# A nanobody against a helix-turn-helix protein

The target was an HTH (helix-turn-helix) domain-containing protein from Enterobacteriaceae, and the sequence used may represent one domain of it. The site consisted mainly of two helices and the short loop joining them. The binder was a nanobody of 124 residues, with three binding loops called CDR1, CDR2 and CDR3.

Target sequence: MAPSSRSRSAERLVDIIIALHRDGNVTRSDLMQKFGITERTVYRDLQALSPIIEHDGKGQYQLLPAYQQNRCTHCPEVNGEAAQE

Starting nanobody: QVQLQESGGGLEQAGDSLRLSCAASGLTSSSYEMGWFRQAPGKEREFVAYIGWSDGFTYYTNSVKGRFTISRDNAKNTVYLQMNSLKPEDTAVYYCARADDGDEFFLASFYNYWGQGTQVTVSS

Backbone model:
Amino acid sequence: MAPSSRSRSAERLVDIIIALHRDGNVTRSDLMQKFGITERTVYRDLQALSPIIEHDGKGQYQLLPAYQQNRCTHCPEVNGEAAQE
Amino acid sequence: QVQLQESGGGLEQAGDSLRLSCAASGLTSSSYEMGWFRQAPGKEREFVAYIGWSDGFTYYTNSVKGRFTISRDNAKNTVYLQMNSLKPEDTAVYYCARADDGDEFFLASFYNYWGQGTQVTVSS
Repeated sequence: MAPSSRSRSAERLVDIIIALHRDGNVTRSDLMQKFGITERTVYRDLQALSPIIEHDGKGQYQLLPAYQQNRCTHCPEVNGEAAQE
Repeated sequence: QVQLQESGGGLEQAGDSLRLSCAASGLTSSSYEMGWFRQAPGKEREFVAYIGWSDGFTYYTNSVKGRFTISRDNAKNTVYLQMNSLKPEDTAVYYCARADDGDEFFLASFYNYWGQGTQVTVSS
């Protein structure tokens, strides 16, 4: 049974989130090339992710700090950043 | 109504250059993105190149990368395909098309408006 267009969109959004966690940021051009999607579609995808991402004004997107995997202000066992508090 | 008109096709020798034009009329949106496709006799129509509207994003099928360049002149509502280092394998009818409501730019089924095509023939 072939997946619906809604199912493919959901899979793409998940893949974008994974890329943001892995690579730190993405550009619209990177996403368009990776997924073969139109410019209209990449804006739609990024708008759907707007609650958890931010844009630098130059086409780069990254997760909001609250959602970054390595952001821990109170983790005593991670590289000593928590000791600065 | 949107109308697309290709021009610039012709007979060329391998290694020559040719520029195709796609003039658009009846556009209802400033967010206007375009693709070039081509169809050789007995083959399915295949994707050649895509251009978006805002970031200058372009994408090319592998067989034309480095040889073909898609560009646009928004003041003239015209998209161009500069074809350098032509090969006999580039022989086809070339179509321009506008993508209005599809997700993938390489799939012809997602383009709603098509020109009538212009023939490009490359002899060896």

Residues are numbered sequentially along each chain, not by an antibody scheme. All structures and all shifts in binding described here were computed, and none was measured.

In the starting model, the binder's CDR3 ran along the target's G36, I37 and T38 loop and reached T41 and R44 in the following helix. CDR1 met target T38, E39 and R40, while CDR2 stretched from target E39 and Y43 back to the preceding helix, which carried R28, S29, M32 and Q33. Each mutant was compared with the working design, meaning the best sequence up to that point, beginning with the starting nanobody.

## CDR2 and its neighbors at the two helices

When S54A and G102R were put into the binder together, predicted affinity fell sharply. Binder S54 had hydrogen-bonded to target E39 through both backbone and side chain, and the backbone of binder G102 had bonded to target T38. The mutant could not be placed on the target with confidence. Alanine lacks serine's hydroxyl, and arginine needs far more room than glycine, so either change could have been responsible.

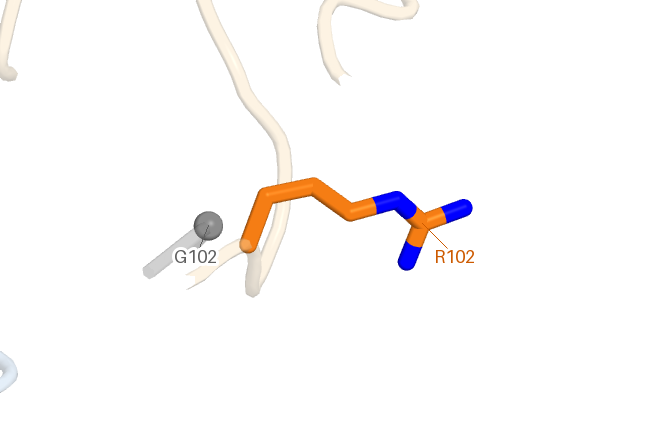
The G102R change, with no target residue near enough to draw; close-ups show the old side chain in gray, the new one in orange and any target residues in blue. Here and below, any dashes link polar atoms that lie close in one sampled model; the discussion ignores those that don't recur across predictions.

In the computational screen, W53K with A99Q was predicted to leave binding about unchanged. Binder W53 had rested against target E39, R40 and Y43 and made a backbone hydrogen bond to E39, whereas lysine held no lasting contact. Binder position 99 traded a faint touch on target R40 for one on T38. Elsewhere, binder S31 lost its bond to target R40, binder Y50 lost its hold on T38 and E39, and binder D103 gained a backbone bond to T41. These contacts did not explain why so many losses cost so little. The working design stayed as it was.

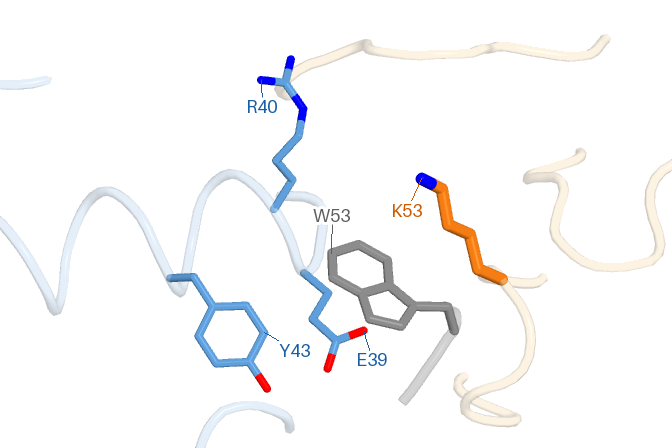
The W53K change beside target E39, R40 and Y43.

For W53K with S54H, the predicted call was much worse. No reliable pose emerged for a mutant that altered both of these binder neighbors of target E39. Since W53K had been tolerated alongside A99Q, suspicion fell on position 54, where a histidine ring may be a poor substitute for a small hydroxyl next to a carboxylate. The pairing, however, left that unproven.

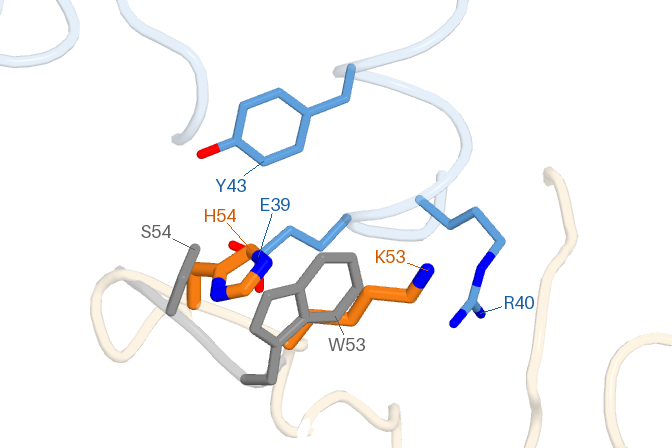
W53K and S54H, laid onto the earlier design's pose, with target E39, R40 and Y43.

As a variant of the working design, Y59I was predicted to be a weaker binder. Binder Y59 had lain against target Q33, and with isoleucine the docking became uncertain. A flat ring can cover a glutamine side chain in a way that a shorter, branched group probably cannot.

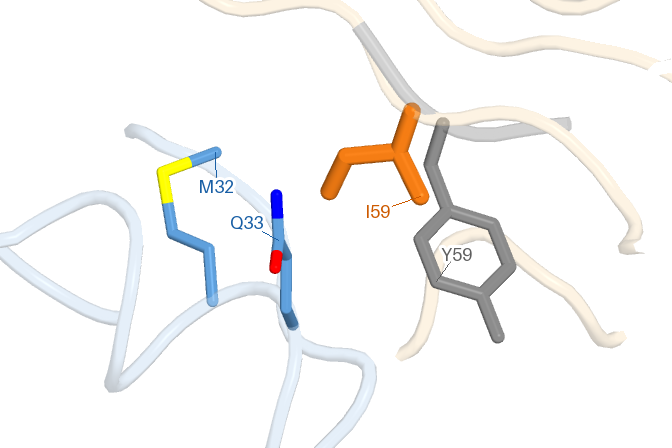
The Y59I change near target M32 and Q33.

## CDR3 at the target loop, with CDR1 and CDR2 alongside

When S29T and D103E were put into the binder, predicted affinity rose. Binder position 29, in CDR1, had no stable contact with the target as serine or as threonine. Binder D103 had made a backbone-to-backbone hydrogen bond with target T38, packed against and bonded to T41, and formed a salt bridge with R44. The longer glutamate kept the T38 bond and the T41 packing but lost the other interactions. The contacts therefore did not account for the gain, and neither change could take sole credit. Both entered the working design.

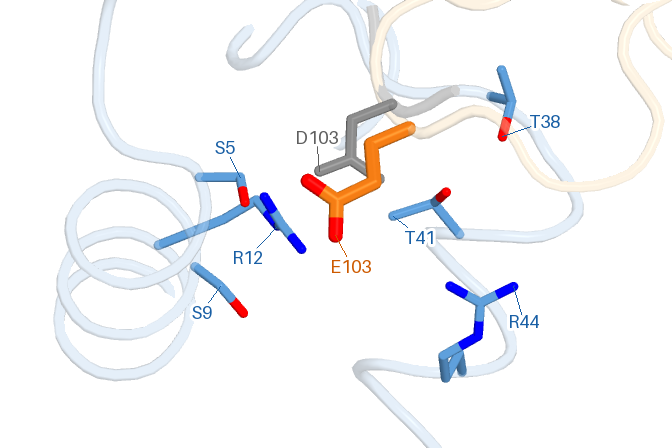
The D103E change among target S9, R12, T38, T41 and R44.

In the screen, W53V was predicted to weaken binding. Valine preserved the backbone hydrogen bond to target E39 but gave up tryptophan's packing on E39, R40 and Y43, and binder F105 lost contact with target T38. Valine was probably too short to span this surface. Still, the earlier mutant carrying K53 had lost that packing too without a net penalty, so the value of the ring seemed to depend on its replacement or on accompanying changes.

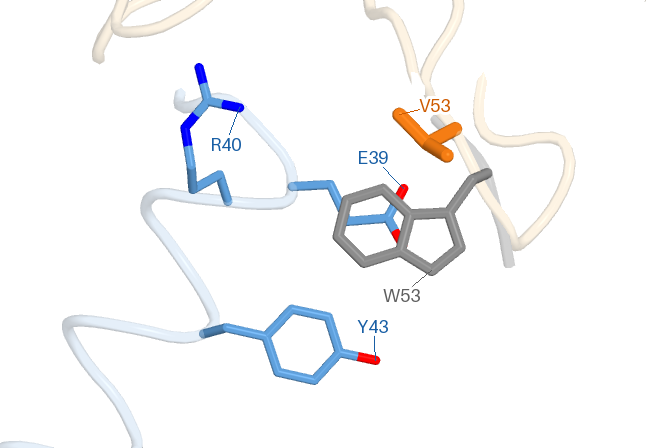
The W53V change beside target E39, R40 and Y43.

The predicted call on F105R was far worse. Binder F105 had covered target G36, I37 and T38 while its backbone bonded to that of G36. With arginine, no convincing complex was obtained. A glycine leaves the target's backbone exposed for a flat, nonpolar ring to lie on, and a flexible charged chain probably made a poor replacement.

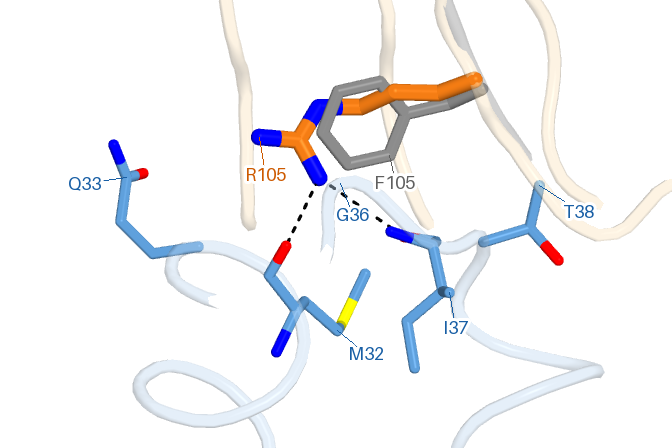
The F105R change at target G36, I37 and T38, with M32 and Q33 nearby.

As a variant of the working design, F105S was predicted to be a much weaker binder. It too lacked a dependable pose. Serine is small and neutral, so arginine's charge could not be the whole story at this position. The simplest inference was that both mutants missed the phenyl ring's fit against the target loop.

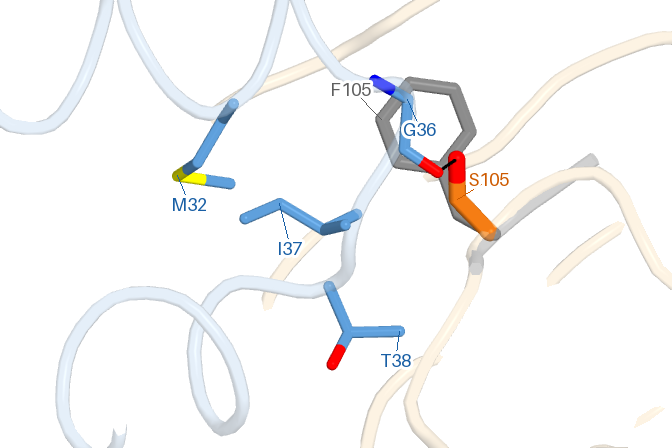
The F105S change near target M32, G36, I37 and T38.

When E103D and F106T were put into the binder, predicted affinity dropped steeply. Binder E103 had engaged target T38 and T41, and binder F106 had packed on G36, but the mutant's position on the target was unresolved. Aspartate at 103 had been compatible with docking in the starting design, which made F106T the likelier culprit. The target loop may have needed a second ring beside that of binder F105.

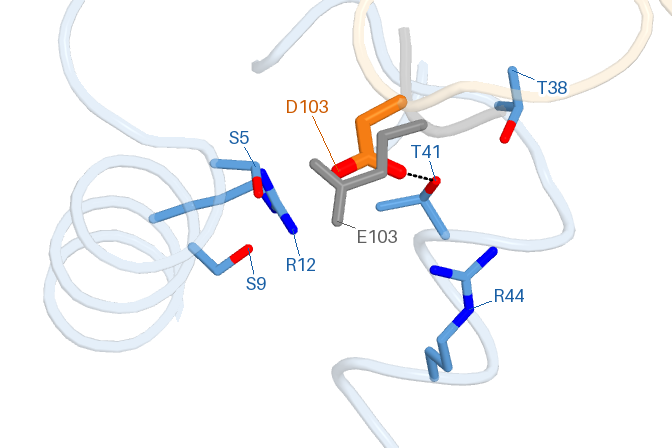
The E103D change among target S9, R12, T38, T41 and R44.

## Charged edges and backbone contacts

In the screen, D55G with E104D was predicted to weaken binding greatly. Binder D55 had formed a salt bridge with target R28, despite lying near the like charge of E39, and binder E104 had formed one with target R8. No trustworthy pose remained. Glycine removed one carboxylate and aspartate shortened the reach of the other, so both bridges may have suffered, though their shares could not be separated.

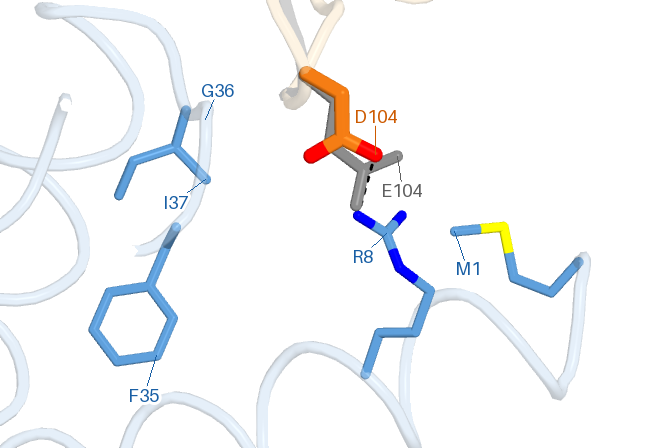
The E104D change near target R8, F35, G36 and I37.

For S31N, the predicted call was no real difference. Binder position 31 bonded to target R40 through its backbone, and asparagine kept that bond. A backbone contact can survive a side-chain swap provided that the loop keeps its shape, as it apparently did here. The change was not carried forward.

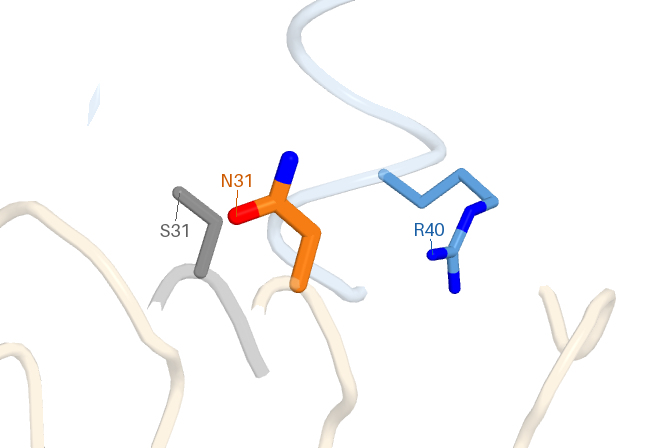
The S31N change beside target R40.

As a variant of the working design, G102Q was predicted to be a far weaker binder. The backbone of binder G102 had been bonding to both target T38 and T41, and the glutamine mutant could not be docked reliably. This backbone contact, then, was less forgiving than the one at position 31. Glycine takes up minimal space and permits turns that other residues resist. Either property could explain this result and would also fit the earlier mutant containing G102R.

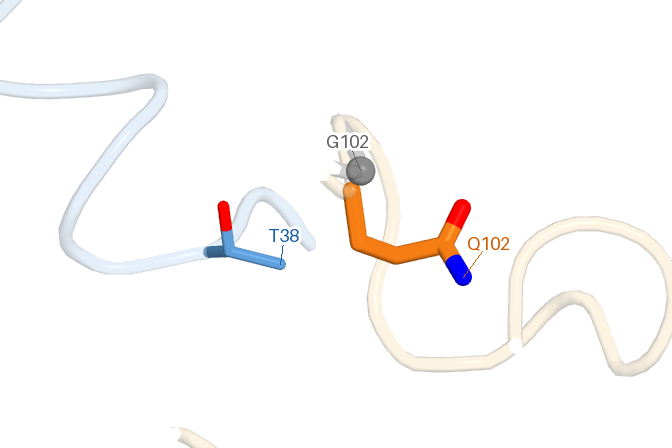
The G102Q change beside target T38.

## The aromatic patches and adjoining loop positions

When F57Y and F105Y were put into the binder, predicted affinity fell a long way. Binder F57 had packed against target S29, M32 and Q33, and binder F105 against the G36 to T38 loop. Each change added only a hydroxyl, yet the binding mode became uncertain. A hydroxyl pressed into a snug surface needs both room and a hydrogen-bonding partner, and at least one of these sites may have been unable to supply them.

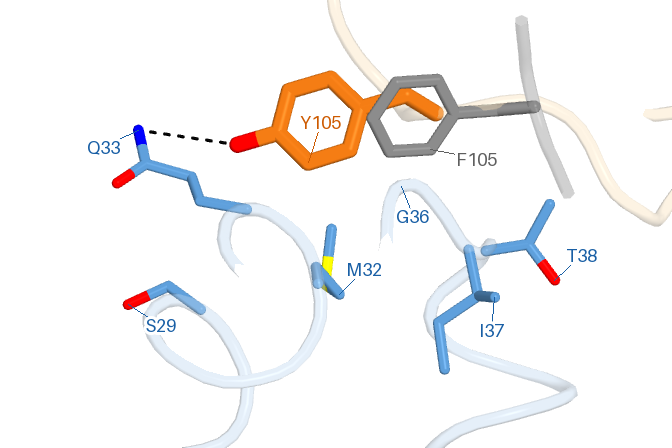
The F105Y change with target S29, M32, Q33, G36, I37 and T38.

In the screen, W53V with E103S was predicted to weaken binding severely. The large side chains that had packed on target E39, R40 and Y43 and on T41 were both cut back, and no clear pose was found. W53V alone had done less harm and had still docked. This suggested an added cost from serine at binder position 103, perhaps through lost length or negative charge.

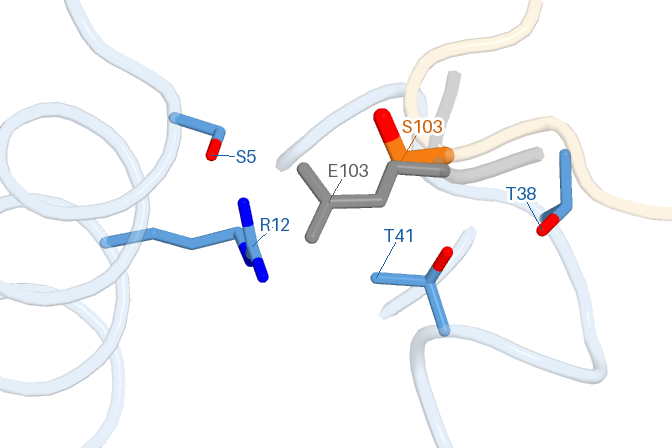
The E103S change near target S5, R12, T38 and T41.

The predicted call on S31T with E33D was better. Binder T31 retained the backbone bond to target R40. Binder D33, like the glutamate before it, packed on target T38 and bonded to the backbone of E39. It exchanged the R40 salt bridge for a bond to that residue's backbone and sat near the like charge of E39. Binder E103 also gained a hydrogen bond to target S9. A short carboxylate can suit the exposed backbone NH groups at the start of a helix, which may have helped, but neither change was tested alone. Both joined the working design.

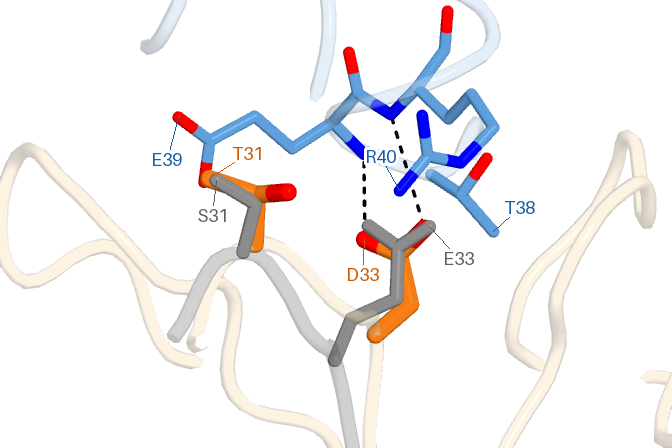
The E33D and S31T changes beside target T38, E39 and R40.

## CDR3 and the surrounding surface

As a variant of the working design, F110N was predicted to be a stronger binder. Neither residue at binder position 110 made sustained contact with the target. Elsewhere, binder E103 recovered packing on target T41 that had lapsed, and binder D101 lost a salt bridge to R44. The benefit may have come indirectly from the way CDR3 settled, but the contacts gave no clear explanation. The change was carried forward.

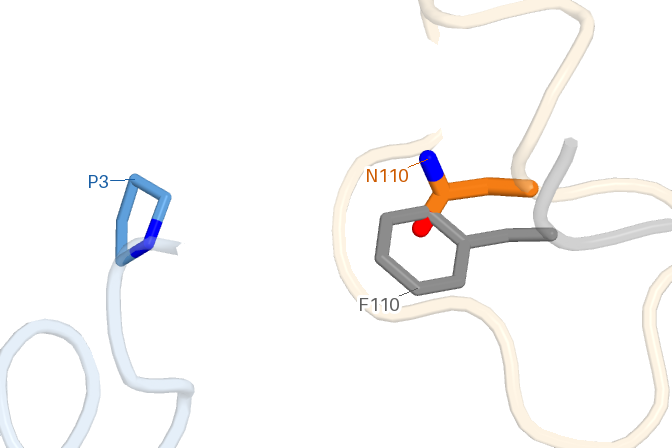
The F110N change with target P3.

When E103D was put into the binder alone, predicted affinity held about level. Binder E103 had by then been reaching target S9 and forming a salt bridge with R12. Aspartate gave these up for a hydrogen bond to T41 and a salt bridge with R44, while keeping the T38 backbone bond and T41 packing. Binder D33 also regained a bond to the backbone of target R40. Each acid thus found its own arginine, which strengthened the case against F106T in the earlier pair. The working design kept glutamate.

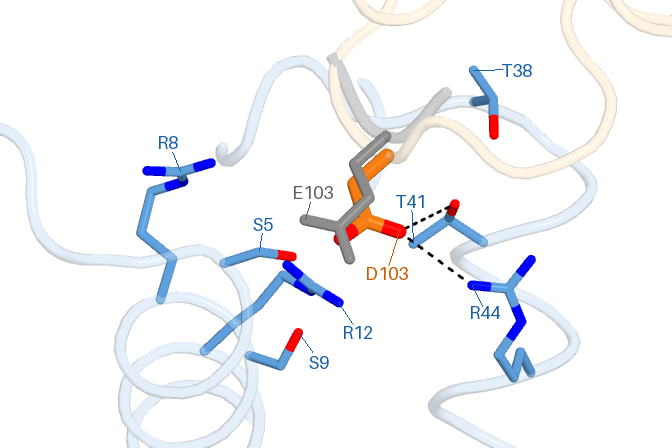
The E103D change with target S9 and R12 as well as T38, T41 and R44.

In the screen, D33L with F57I was predicted to weaken binding markedly. Binder D33 had packed on target T38 and bonded to the backbone of E39, and binder F57 had covered target S29, M32 and Q33. The mutant yielded no credible pose. Leucine's side chain cannot accept a hydrogen bond and isoleucine lacks a broad ring face, so either loss might have mattered.

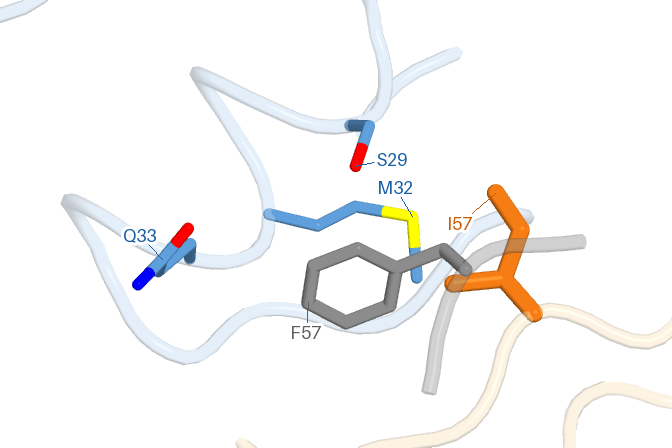
The F57I change near target S29, M32 and Q33.

## The whole interface

The best design overall carried S29T, S31T, E33D, D103E and F110N. It was predicted to bind far better than the starting nanobody, with moderate confidence in its modelled interface.

Final nanobody: QVQLQESGGGLEQAGDSLRLSCAASGLTTSTYDMGWFRQAPGKEREFVAYIGWSDGFTYYTNSVKGRFTISRDNAKNTVYLQMNSLKPEDTAVYYCARADDGEEFFLASNYNYWGQGTQVTVSS

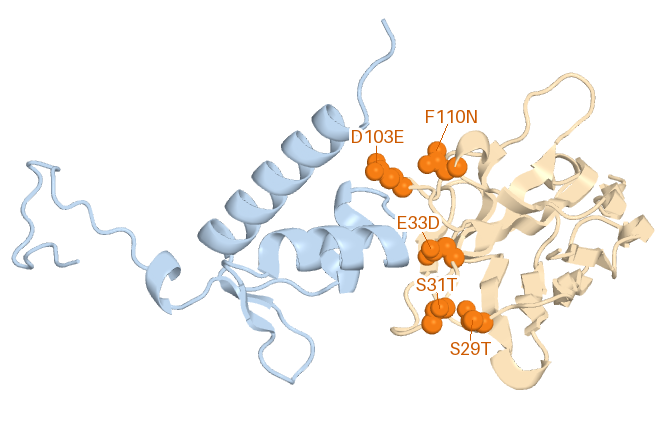
The final complex, with the target in pale blue, the binder in pale orange and side chains that differ from the start as orange spheres.

The predictions favored a binder that fitted closely around target G36 to T41. On the binder, that meant glycine at 102, phenylalanine at 105 and probably at 106, and either acid at 103 to reach a target arginine. Aspartate at 33 and threonine at 31 were favored as a pair, and Y50 and a small hydroxyl at 54 supplied further bonds to target E39. Tryptophan was preferred to valine at 53, and tyrosine to isoleucine at 59. Binder F57 on the M32 helix and the acids at 55 and 104 also looked worth keeping, although that evidence came only from paired changes.

The predictions argued against adding a side chain at binder position 102, replacing the ring at 105 with a small or charged group, or adding hydroxyls to both F57 and F105. They left more room for polar residues at binder position 31, and favored asparagine over phenylalanine at 110, outside the direct contacts.